# Shaping a nanobody interface against a Helicobacter HP0268 domain

How does a binder cover a surface where hydrophobic side chains, charges and backbone groups lie side by side? Burying the first is usually favorable, but the others need new partners when they lose their water. A site made of strands and loops on an HP0268 domain-containing protein from Helicobacter poses this problem for a nanobody (VHH).

Target sequence: MKLVLAKNTRKSDAKSVELEDLYHEFSEDKRSIFYFAPTNAHKDMLKAVDFFKEKGHTAYLDEVRVSTDEKDFLYELHII

Starting nanobody: QVQLVESGGGMVQPGGSLRLSCAASGFTLSNYAMSWVRRAPGKGPEWVSTILRVGSIISYADSVKGRFTISRDNAKNTLYLQMNSLKPEDTALYYCATLGSRRRPEPPHWGQGTQVTVSS

Here is the predicted structure of the unmutated complex.
């Protein structure tokens, strides 16, 4: 399952990640907070939450504002 | 007591530079998405820049891209805005603020602002 990452300020193109690659970044690189483009379906973001829960982790999904425009948001996934 | 205090404003000629600081107390800045917002005389608030909890995710308003740089020093609990190539239209009161989320819909914390005046 692929999810579209949030664009980095130094990169112009959106990149996608597989859930297994995301797990590697969490477990080996100690990265616990990830941001995803608003173009991902909310149901796919919930599947990502379930993926980490099935691996024995707590996962929080949030929609965070990136400007004063409420339509301008990113998904935030925080894994513990 | 939660507090945000902006500083580093002043008067500068067009083409000049200023660095704004936003010192946070009473909370941990790194737990929040942070923004700079400016208010020019007679105008409503204009969003300038945002930095998320992971400091590699940064966004800028088109009007300031390439000239302004937002950054954060978590050890000092301080947010920064480096402003280069300043123009008269950048004249405004600059505020830092927390940004909310769906899970944390609380009103943002705001500072008092620091005045930036760009005039020849």
């Amino acid at each position: 399952m692929k999810l579209v990452l949030a664009k980095n300020t130094r990169k112009s193109d959106a990149k996608s990640v597989e859930l297994e690659d995301l797990y590697h970044e969490f477990s080996e690189d100690k990265r616990s907070i990830f941001y995803f483009a608003p173009t991902n379906a909310h149901k796919d973001m919930l599947k990502a939450v379930d993926f980490f829960k099935e691996k024995g982790h707590t996962a929080y999904l949030d929609e965070v504002r990136v400007s004063t425009d409420e339509k301008d948001f990113l998904y935030e996934l925080h894994i513990i | 007591q939660v507090q945000l205090v902006e500083s580093g404003g002043g008067m500068v000629q067009p083409g000049g530079s200023l660095r704004l600081s936003c010192a946070a107390s009473g909370f941990t800045l790194s737990n929040y998405a942070m923004s700079w917002v400016r208010r020019a005389p007679g105008k409503g608030p204009e969003w300038v820049s945002t930095i998320l909890r992971v400091g590699s995710i940064i966004s800028y308003a088109d009007s300031v891209k390439g000239r302004f740089t937002i950054s954060r020093d978590n050890a000092k609990n301080t947010l920064y805005l480096q402003m280069n190539s300043l123009k008269p239209e950048d004249t405004a009161l600059y505020y830092c603020a927390t940004l909310g989320s769906r899970r944390r819909p609380e009103p943002p914390h705001w500072g008092q602002g620091t005045q930036v005046t760009v005039s020849s």

All structures and binding changes here come from computational prediction, not from measurement. Numbering is sequential along each chain and follows no antibody scheme.

At the start, the binder's CDR2 loop lies against target I33, Y35 and V66, while CDR3 runs along target D62 to V66. Each design makes substitutions in the parent, the best binder so far, and only an improvement is carried forward.

## 1. I57V/S59Y

In CDR2, I57 rests on target Y35, and S59 hydrogen-bonds to the backbone of target V66. With I57V/S59Y in place, predicted binding rises, and this design becomes the parent.

V57 keeps the same partner. Y59 bonds to the backbone of target K7 and lies against target T9, V66 and L74. The ring's broader coverage is the likely benefit, although the pair does not isolate it.

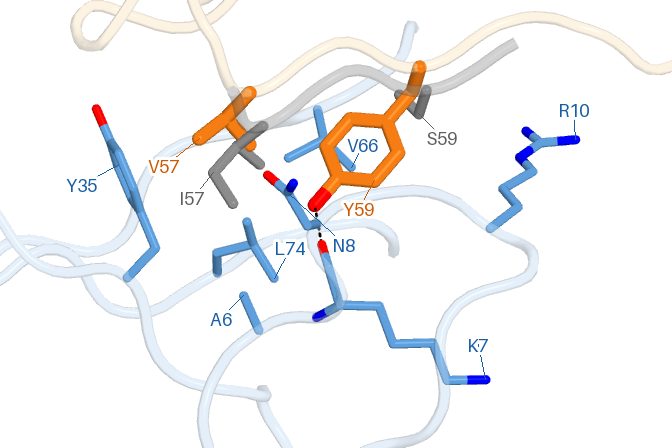
S59Y and I57V near target K7, Y35, V66 and L74, with old side chains gray, new ones orange and target residues blue. In every panel, a dashed line is a polar contact in that particular model; only those that persist from model to model count as bonds in the text.

## 2. L99D

L99 in CDR3 contacts target R65, V66 and S67. The predicted verdict on L99D is much worse binding.

Aspartate only grazes target R65, and a new backbone bond between binder I58 and target N8 does not compensate. Nonpolar packing is probably exchanged for a charge that finds no good partner, even with an arginine nearby.

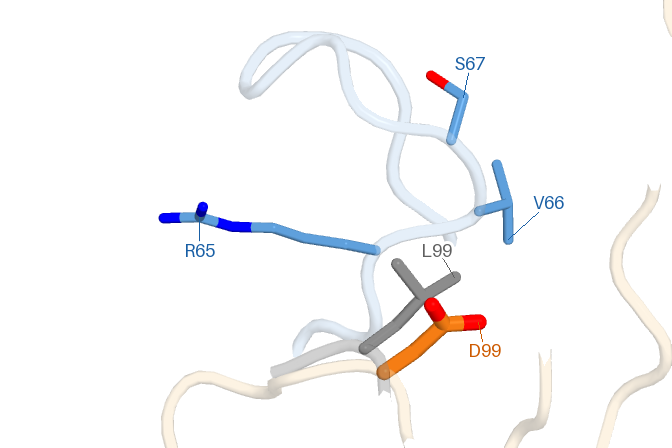
L99D beside target R65, V66 and S67.

## 3. R53F/R102K

R53 in CDR2 forms a salt bridge with target E76 and bonds through its backbone to target Y35. R102 in CDR3 uses its backbone to hold target D62 and E63. For R53F/R102K, the direction of predicted binding is downward.

F53 meets target I33 and Y35 but loses both polar links, and binder V57 leaves Y35. K102 keeps its backbone bonds and adds a salt bridge to target E63, so position 53 is the likelier cause.

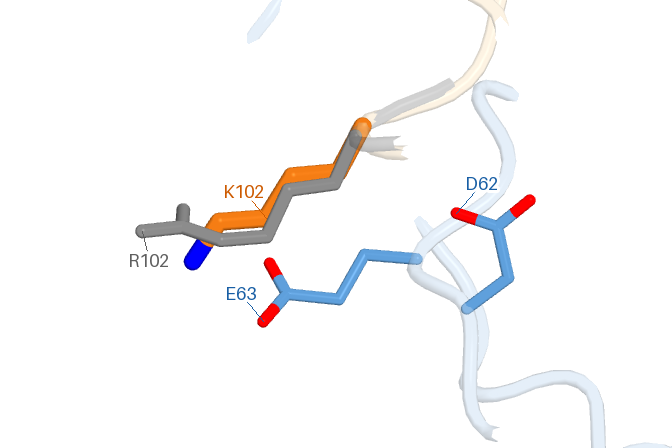
R102K beside target D62 and E63.

## 4. S101H

S101 in CDR3 hydrogen-bonds to target D62 and touches target V64. The modelled grip of the S101H variant tightens, making it the parent.

Histidine spreads across target D62, E63 and V64, while binder framework residues V37 and W47 gain contacts with target T68 and V66, respectively. These gains apparently outweigh the hydrogen bonds to target D62 lost from binder positions 101 to 103.

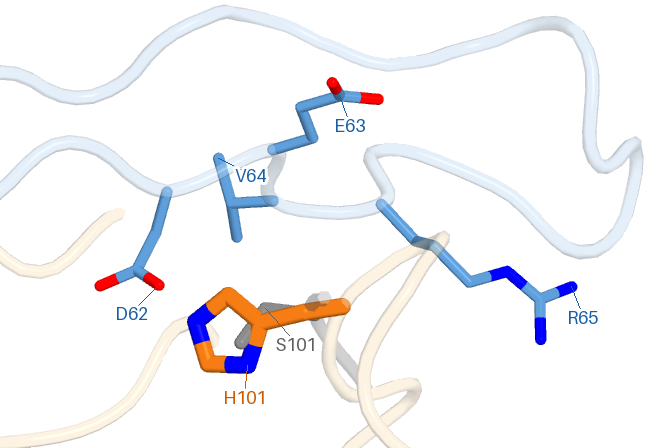
S101H along target D62, E63, V64 and R65.

## 5. V54P

V54 in CDR2 sits against target I33 and Y35, and its backbone bonds to the latter. V54P reduces predicted engagement relative to the parent.

Proline retains the packing but not the hydrogen bond, and binder W47 and V57 each lose a contact. Its missing amide hydrogen and constrained backbone could both contribute.

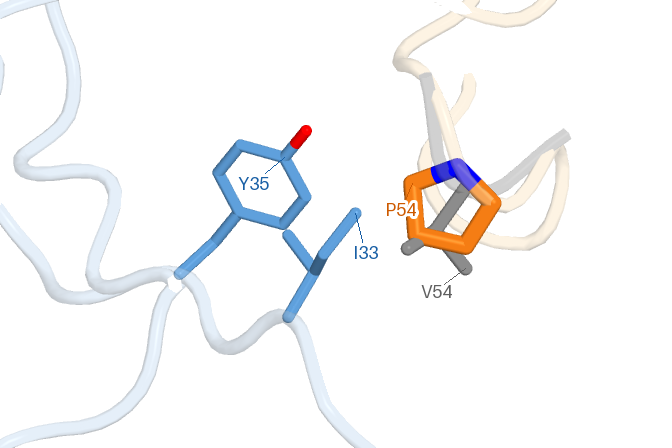
V54P beside target I33 and Y35.

## 6. L52F/V57I

L52 and V57 in CDR2 both touch target Y35. All told, the L52F/V57I variant is predicted to bind more strongly, and it becomes the parent.

F52 reaches target Y35, V64, V66 and L74, whereas the restored I57 simply stays on Y35. Binder I58 also gains a backbone bond with target N8. The larger ring plausibly fills a hydrophobic patch, though either substitution may contribute.

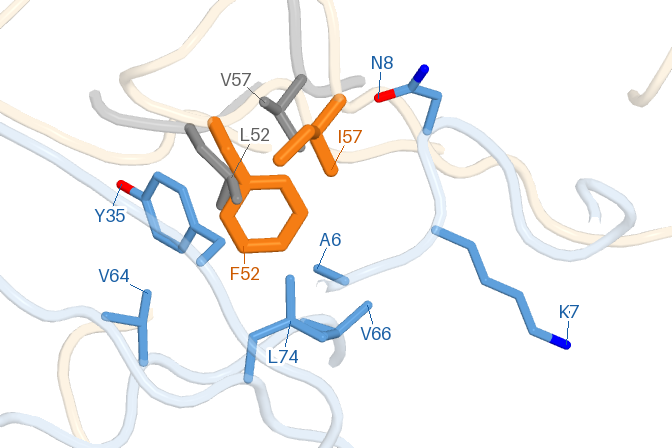
L52F and V57I near target Y35, V64, V66 and L74.

## 7. R53Y

Binder R53 lies against target I33 and Y35, with its backbone bond to Y35 and its salt bridge to target E76. With R53Y in place, predicted binding falls.

Tyrosine preserves the packing but neither polar link, and a new hydrogen bond from binder H101 to target E76 does not make up the difference. As with phenylalanine, a ring seems a poor replacement for the positive charge.

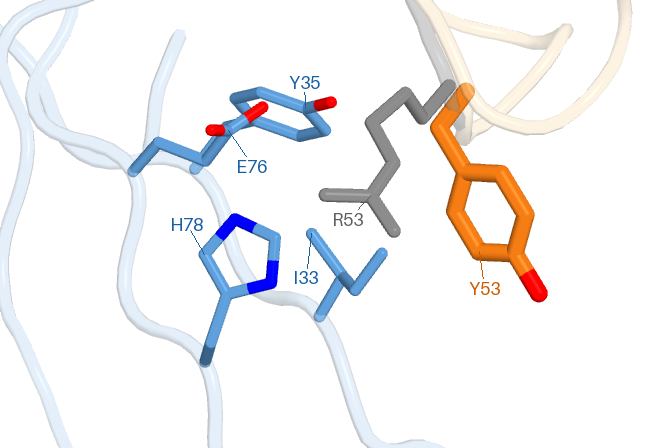
R53Y among target I33, Y35, E76 and H78.

## 8. G100D

G100 in CDR3 pairs backbone to backbone with target R65. The computed verdict on G100D is worse binding.

The hydrogen bond disappears, leaving aspartate in marginal contact with that arginine, and binder H101 loses target E63. The pairing may require a backbone shape or close approach that glycine allows.

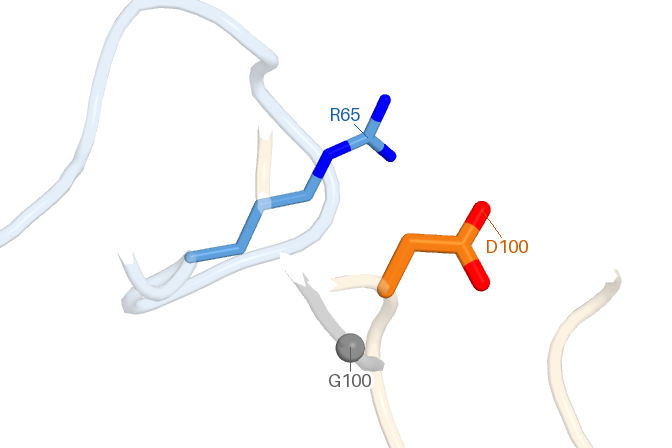
G100D beside target R65.

## 9. Y59W/R104K

Binder Y59 bonds to the backbone of target K7 and covers target T9, R10, V66 and L74. R104 in CDR3 packs against target D62 and forms a salt bridge with it. Under Y59W/R104K, predicted binding moves downward.

Tryptophan keeps tyrosine's partners, lysine keeps the bridge without the packing, and binder R53 stops packing against target Y35. These small differences do not identify which substitution is responsible.

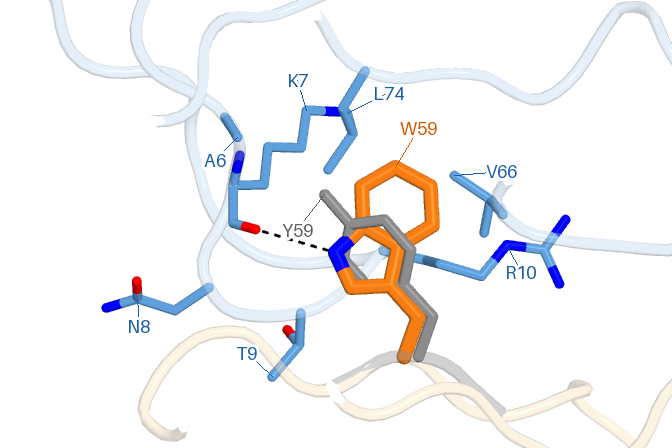
Y59W among target K7, T9, R10, V66 and L74.

## 10. S35R

Binder S35 in CDR1 only brushes target V66. The predicted grip of the S35R variant loosens.

Arginine makes just a glancing contact with target S67, while binder F52 loses target V64. The long, charged side chain may disturb neighboring packing while adding little of its own.

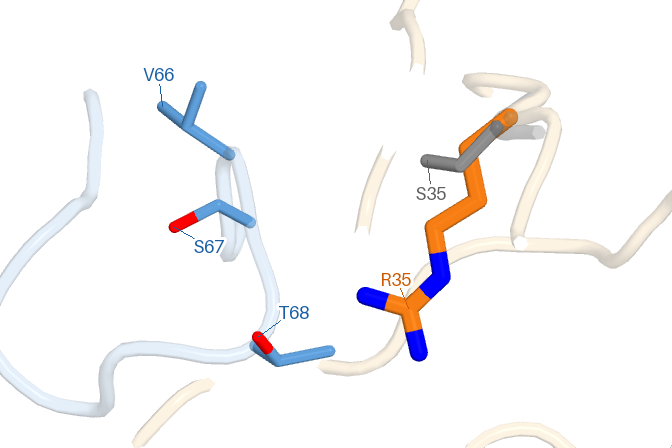
S35R near target V66, S67 and T68.

## 11. Y59S

Binder Y59 spans target K7, T9, R10, V66 and L74, and this substitution restores the starting serine. The effect of Y59S is reduced predicted engagement relative to the parent.

Serine scarcely reaches target V66. Binder W47 also loses target R10, and binder I58 loses its bond to target N8. This single change supports the inference that tyrosine's reach matters in design 1.

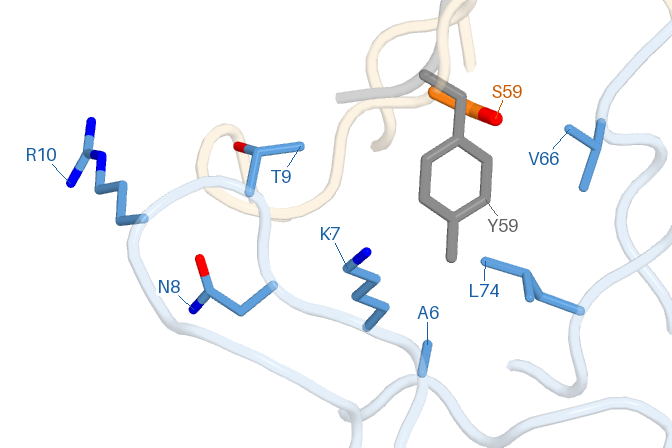
Y59S among target K7, T9, R10, V66 and L74.

## 12. L99I

In this parent, binder L99 rests on target S67. Overall, the L99I variant is expected to bind far more weakly.

Isoleucine contacts target V64 and R65 instead. Further along CDR3, H101 and R103 lose interactions with target E63, and R102 loses target F73. Branching next to the backbone may displace the loop, which suggests that hydrophobicity alone is insufficient here.

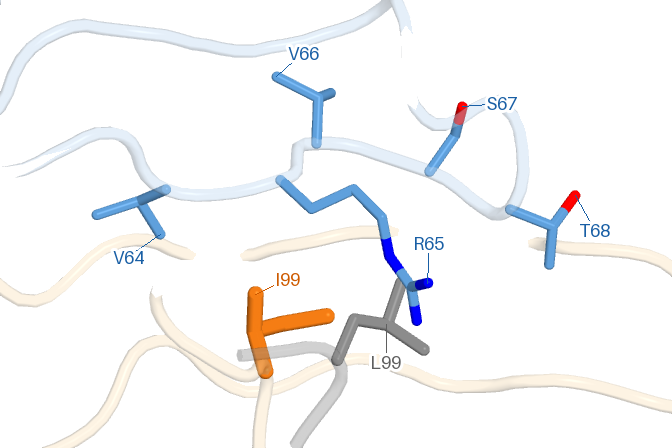
L99I along target V64 to T68.

## 13. I58L

I58 in CDR2 shares a backbone hydrogen bond with target N8. With I58L in place, predicted binding stays about level, so the parent is retained.

Leucine makes the same bond. A contact between main chains is probably indifferent to so modest a side-chain exchange.

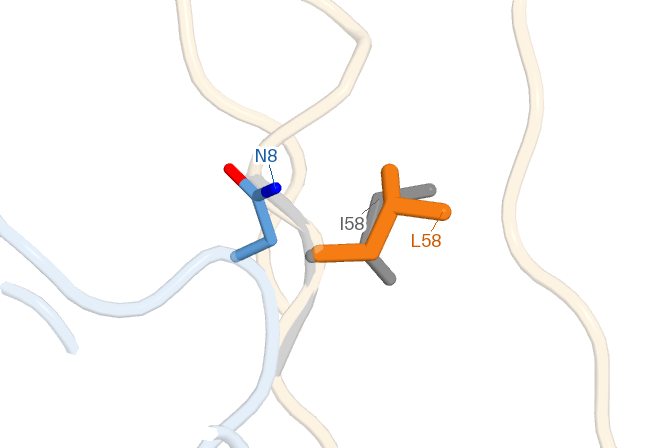
I58L beside target N8.

## 14. R104N

Binder R104 meets target D62 through packing and a salt bridge. The predicted verdict on R104N is roughly steady binding, and the parent stays.

Asparagine finds no lasting contact with the target. The lost bridge therefore seems to contribute little, perhaps because water serves both charges nearly as well.

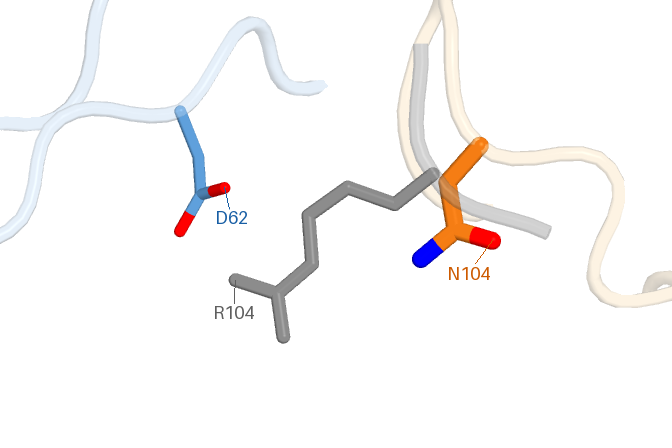
R104N near target D62.

## 15. F52L/L99M

Binder F52 covers target Y35, V64, V66 and L74, while binder L99 touches target S67. For F52L/L99M, computed binding heads downward.

L52 retains only target Y35, whereas M99 keeps target S67 and adds R65. Reduced coverage of the hydrophobic patch fits design 6, but methionine may carry its own cost.

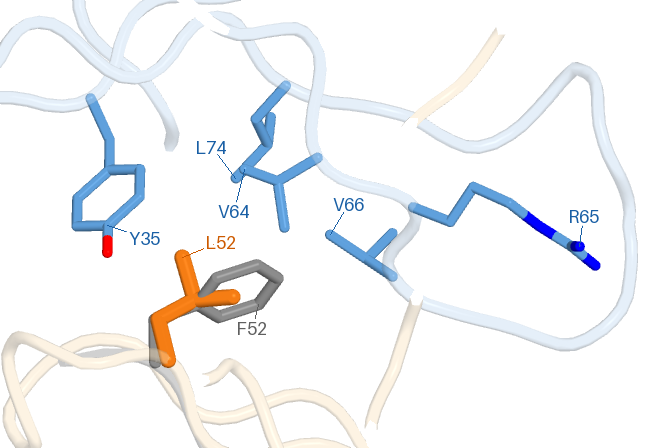
F52L among target Y35, V64, V66 and L74.

## 16. G100T

Binder G100 hydrogen-bonds to the main chain of target R65. The modelled grip of the G100T variant loosens.

Like aspartate, threonine loses that bond and hardly contacts the arginine. Since a neutral and a charged residue behave alike, the likely problem is having a side chain here.

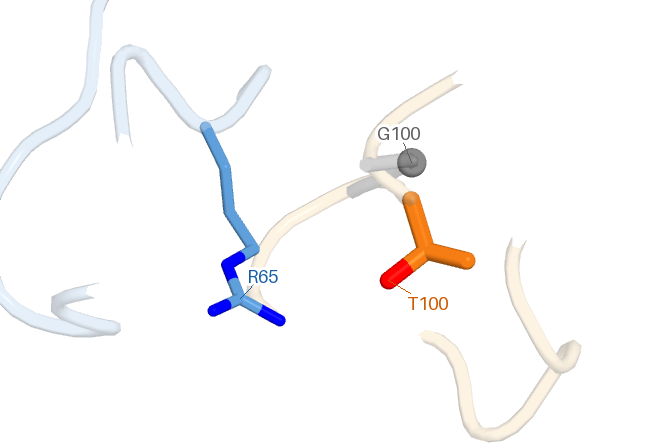
G100T beside target R65.

## 17. I57L

I57 in CDR2 leans on target Y35. I57L improves predicted engagement, and this design becomes the parent.

Leucine touches the same tyrosine. Binder K65 no longer sits close to target K11, which may ease repulsion, but that also happens in design 14 without a gain. Binder I58 even loses its bond to target N8, so the contacts leave this improvement unexplained.

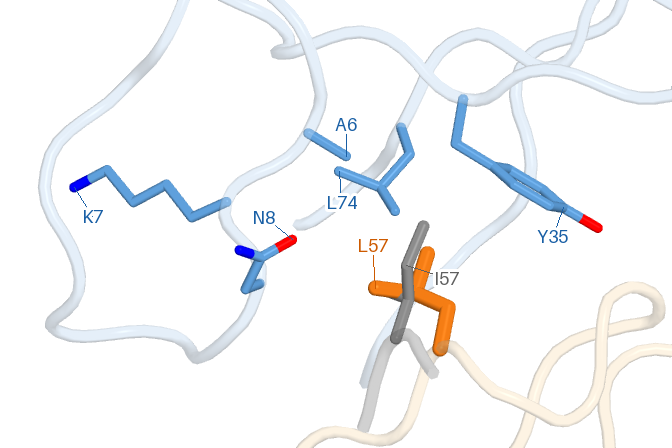
I57L near target N8, Y35 and L74.

## 18. V54I/Y59W

Binder V54 contacts target I33 and Y35, and binder Y59 spans target K7, T9, R10, V66 and L74. All told, the V54I/Y59W variant is predicted to bind far more weakly.

Both new residues keep their partners, but binder F52 loses target V64 and binder L57 gains target N8. Two enlarged side chains may crowd CDR2, though their separate effects are unknown.

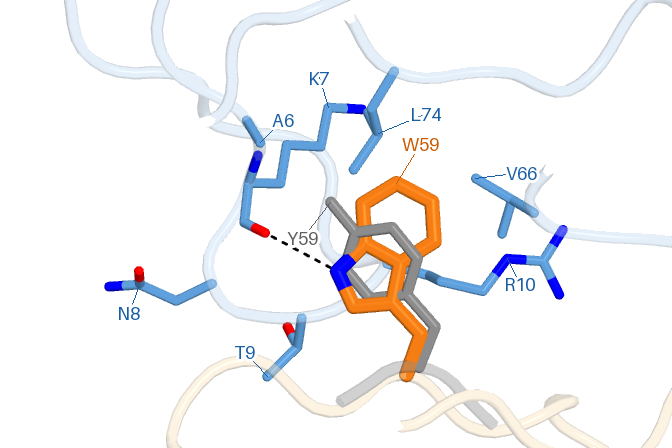
Y59W near target K7, N8, T9, R10, V66 and L74.

## 19. R53Y/L99E

Binder R53 engages target I33, Y35 and E76, and binder L99 lies on target S67. With R53Y/L99E in place, predicted binding falls steeply.

Neither new residue can be placed reliably, so their contacts are unknown. R53Y alone is unfavorable in design 7, and an acid at position 99 is very unfavorable in design 2, so both probably contribute.

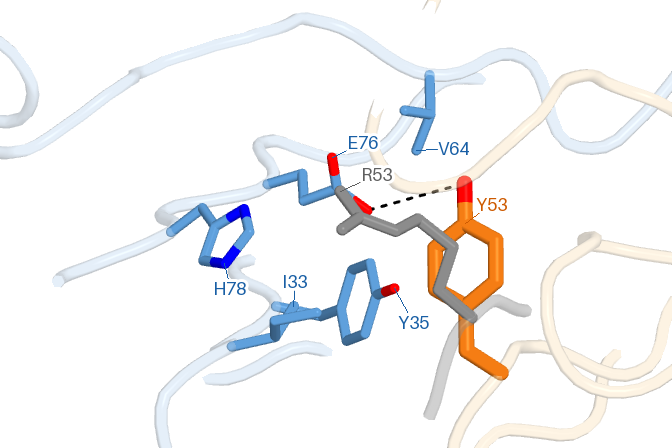
R53Y with target I33, Y35, V64, E76 and H78.

## The resulting binder and what the target asks of it

The best binder is design 17, which differs from the start by L52F/I57L/S59Y/S101H. Its predicted binding is far better than the start's, and its interface is modelled with confidence.

Final sequence: QVQLVESGGGMVQPGGSLRLSCAASGFTLSNYAMSWVRRAPGKGPEWVSTIFRVGSLIYYADSVKGRFTISRDNAKNTLYLQMNSLKPEDTALYYCATLGHRRRPEPPHWGQGTQVTVSS

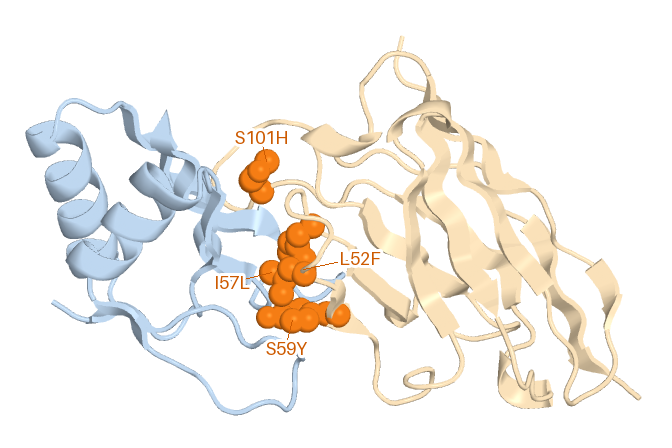
The final complex, with the target pale blue, the binder pale orange and the side chains changed by L52F/I57L/S59Y/S101H as orange spheres.

In CDR2, the predictions favor phenylalanine at 52 over target Y35, V64, V66 and L74, and tyrosine at 59 to combine packing with a bond to the backbone of target K7. They also favor arginine at 53, paired with target E76, and valine at 54 and leucine at 57 against target Y35. Binder V37, W47 and T50 support the interface along target V66 to T68, although alternatives there are untested.

In CDR3, the predictions favor leucine at 99, glycine at 100 for backbone pairing with target R65, and histidine at 101 across target D62 to V64. Binder R102 and R103 complement the charge of target E63. Position 104 tolerates asparagine, much as position 58 in CDR2 tolerates leucine.

The predictions argue most strongly against an acid or isoleucine at binder position 99. They also disfavor replacing G100, an aromatic ring at 53, proline at 54 and arginine at 35. Tryptophan at 59 and isoleucine at 54 look unfavorable too, though that evidence comes only from paired substitutions.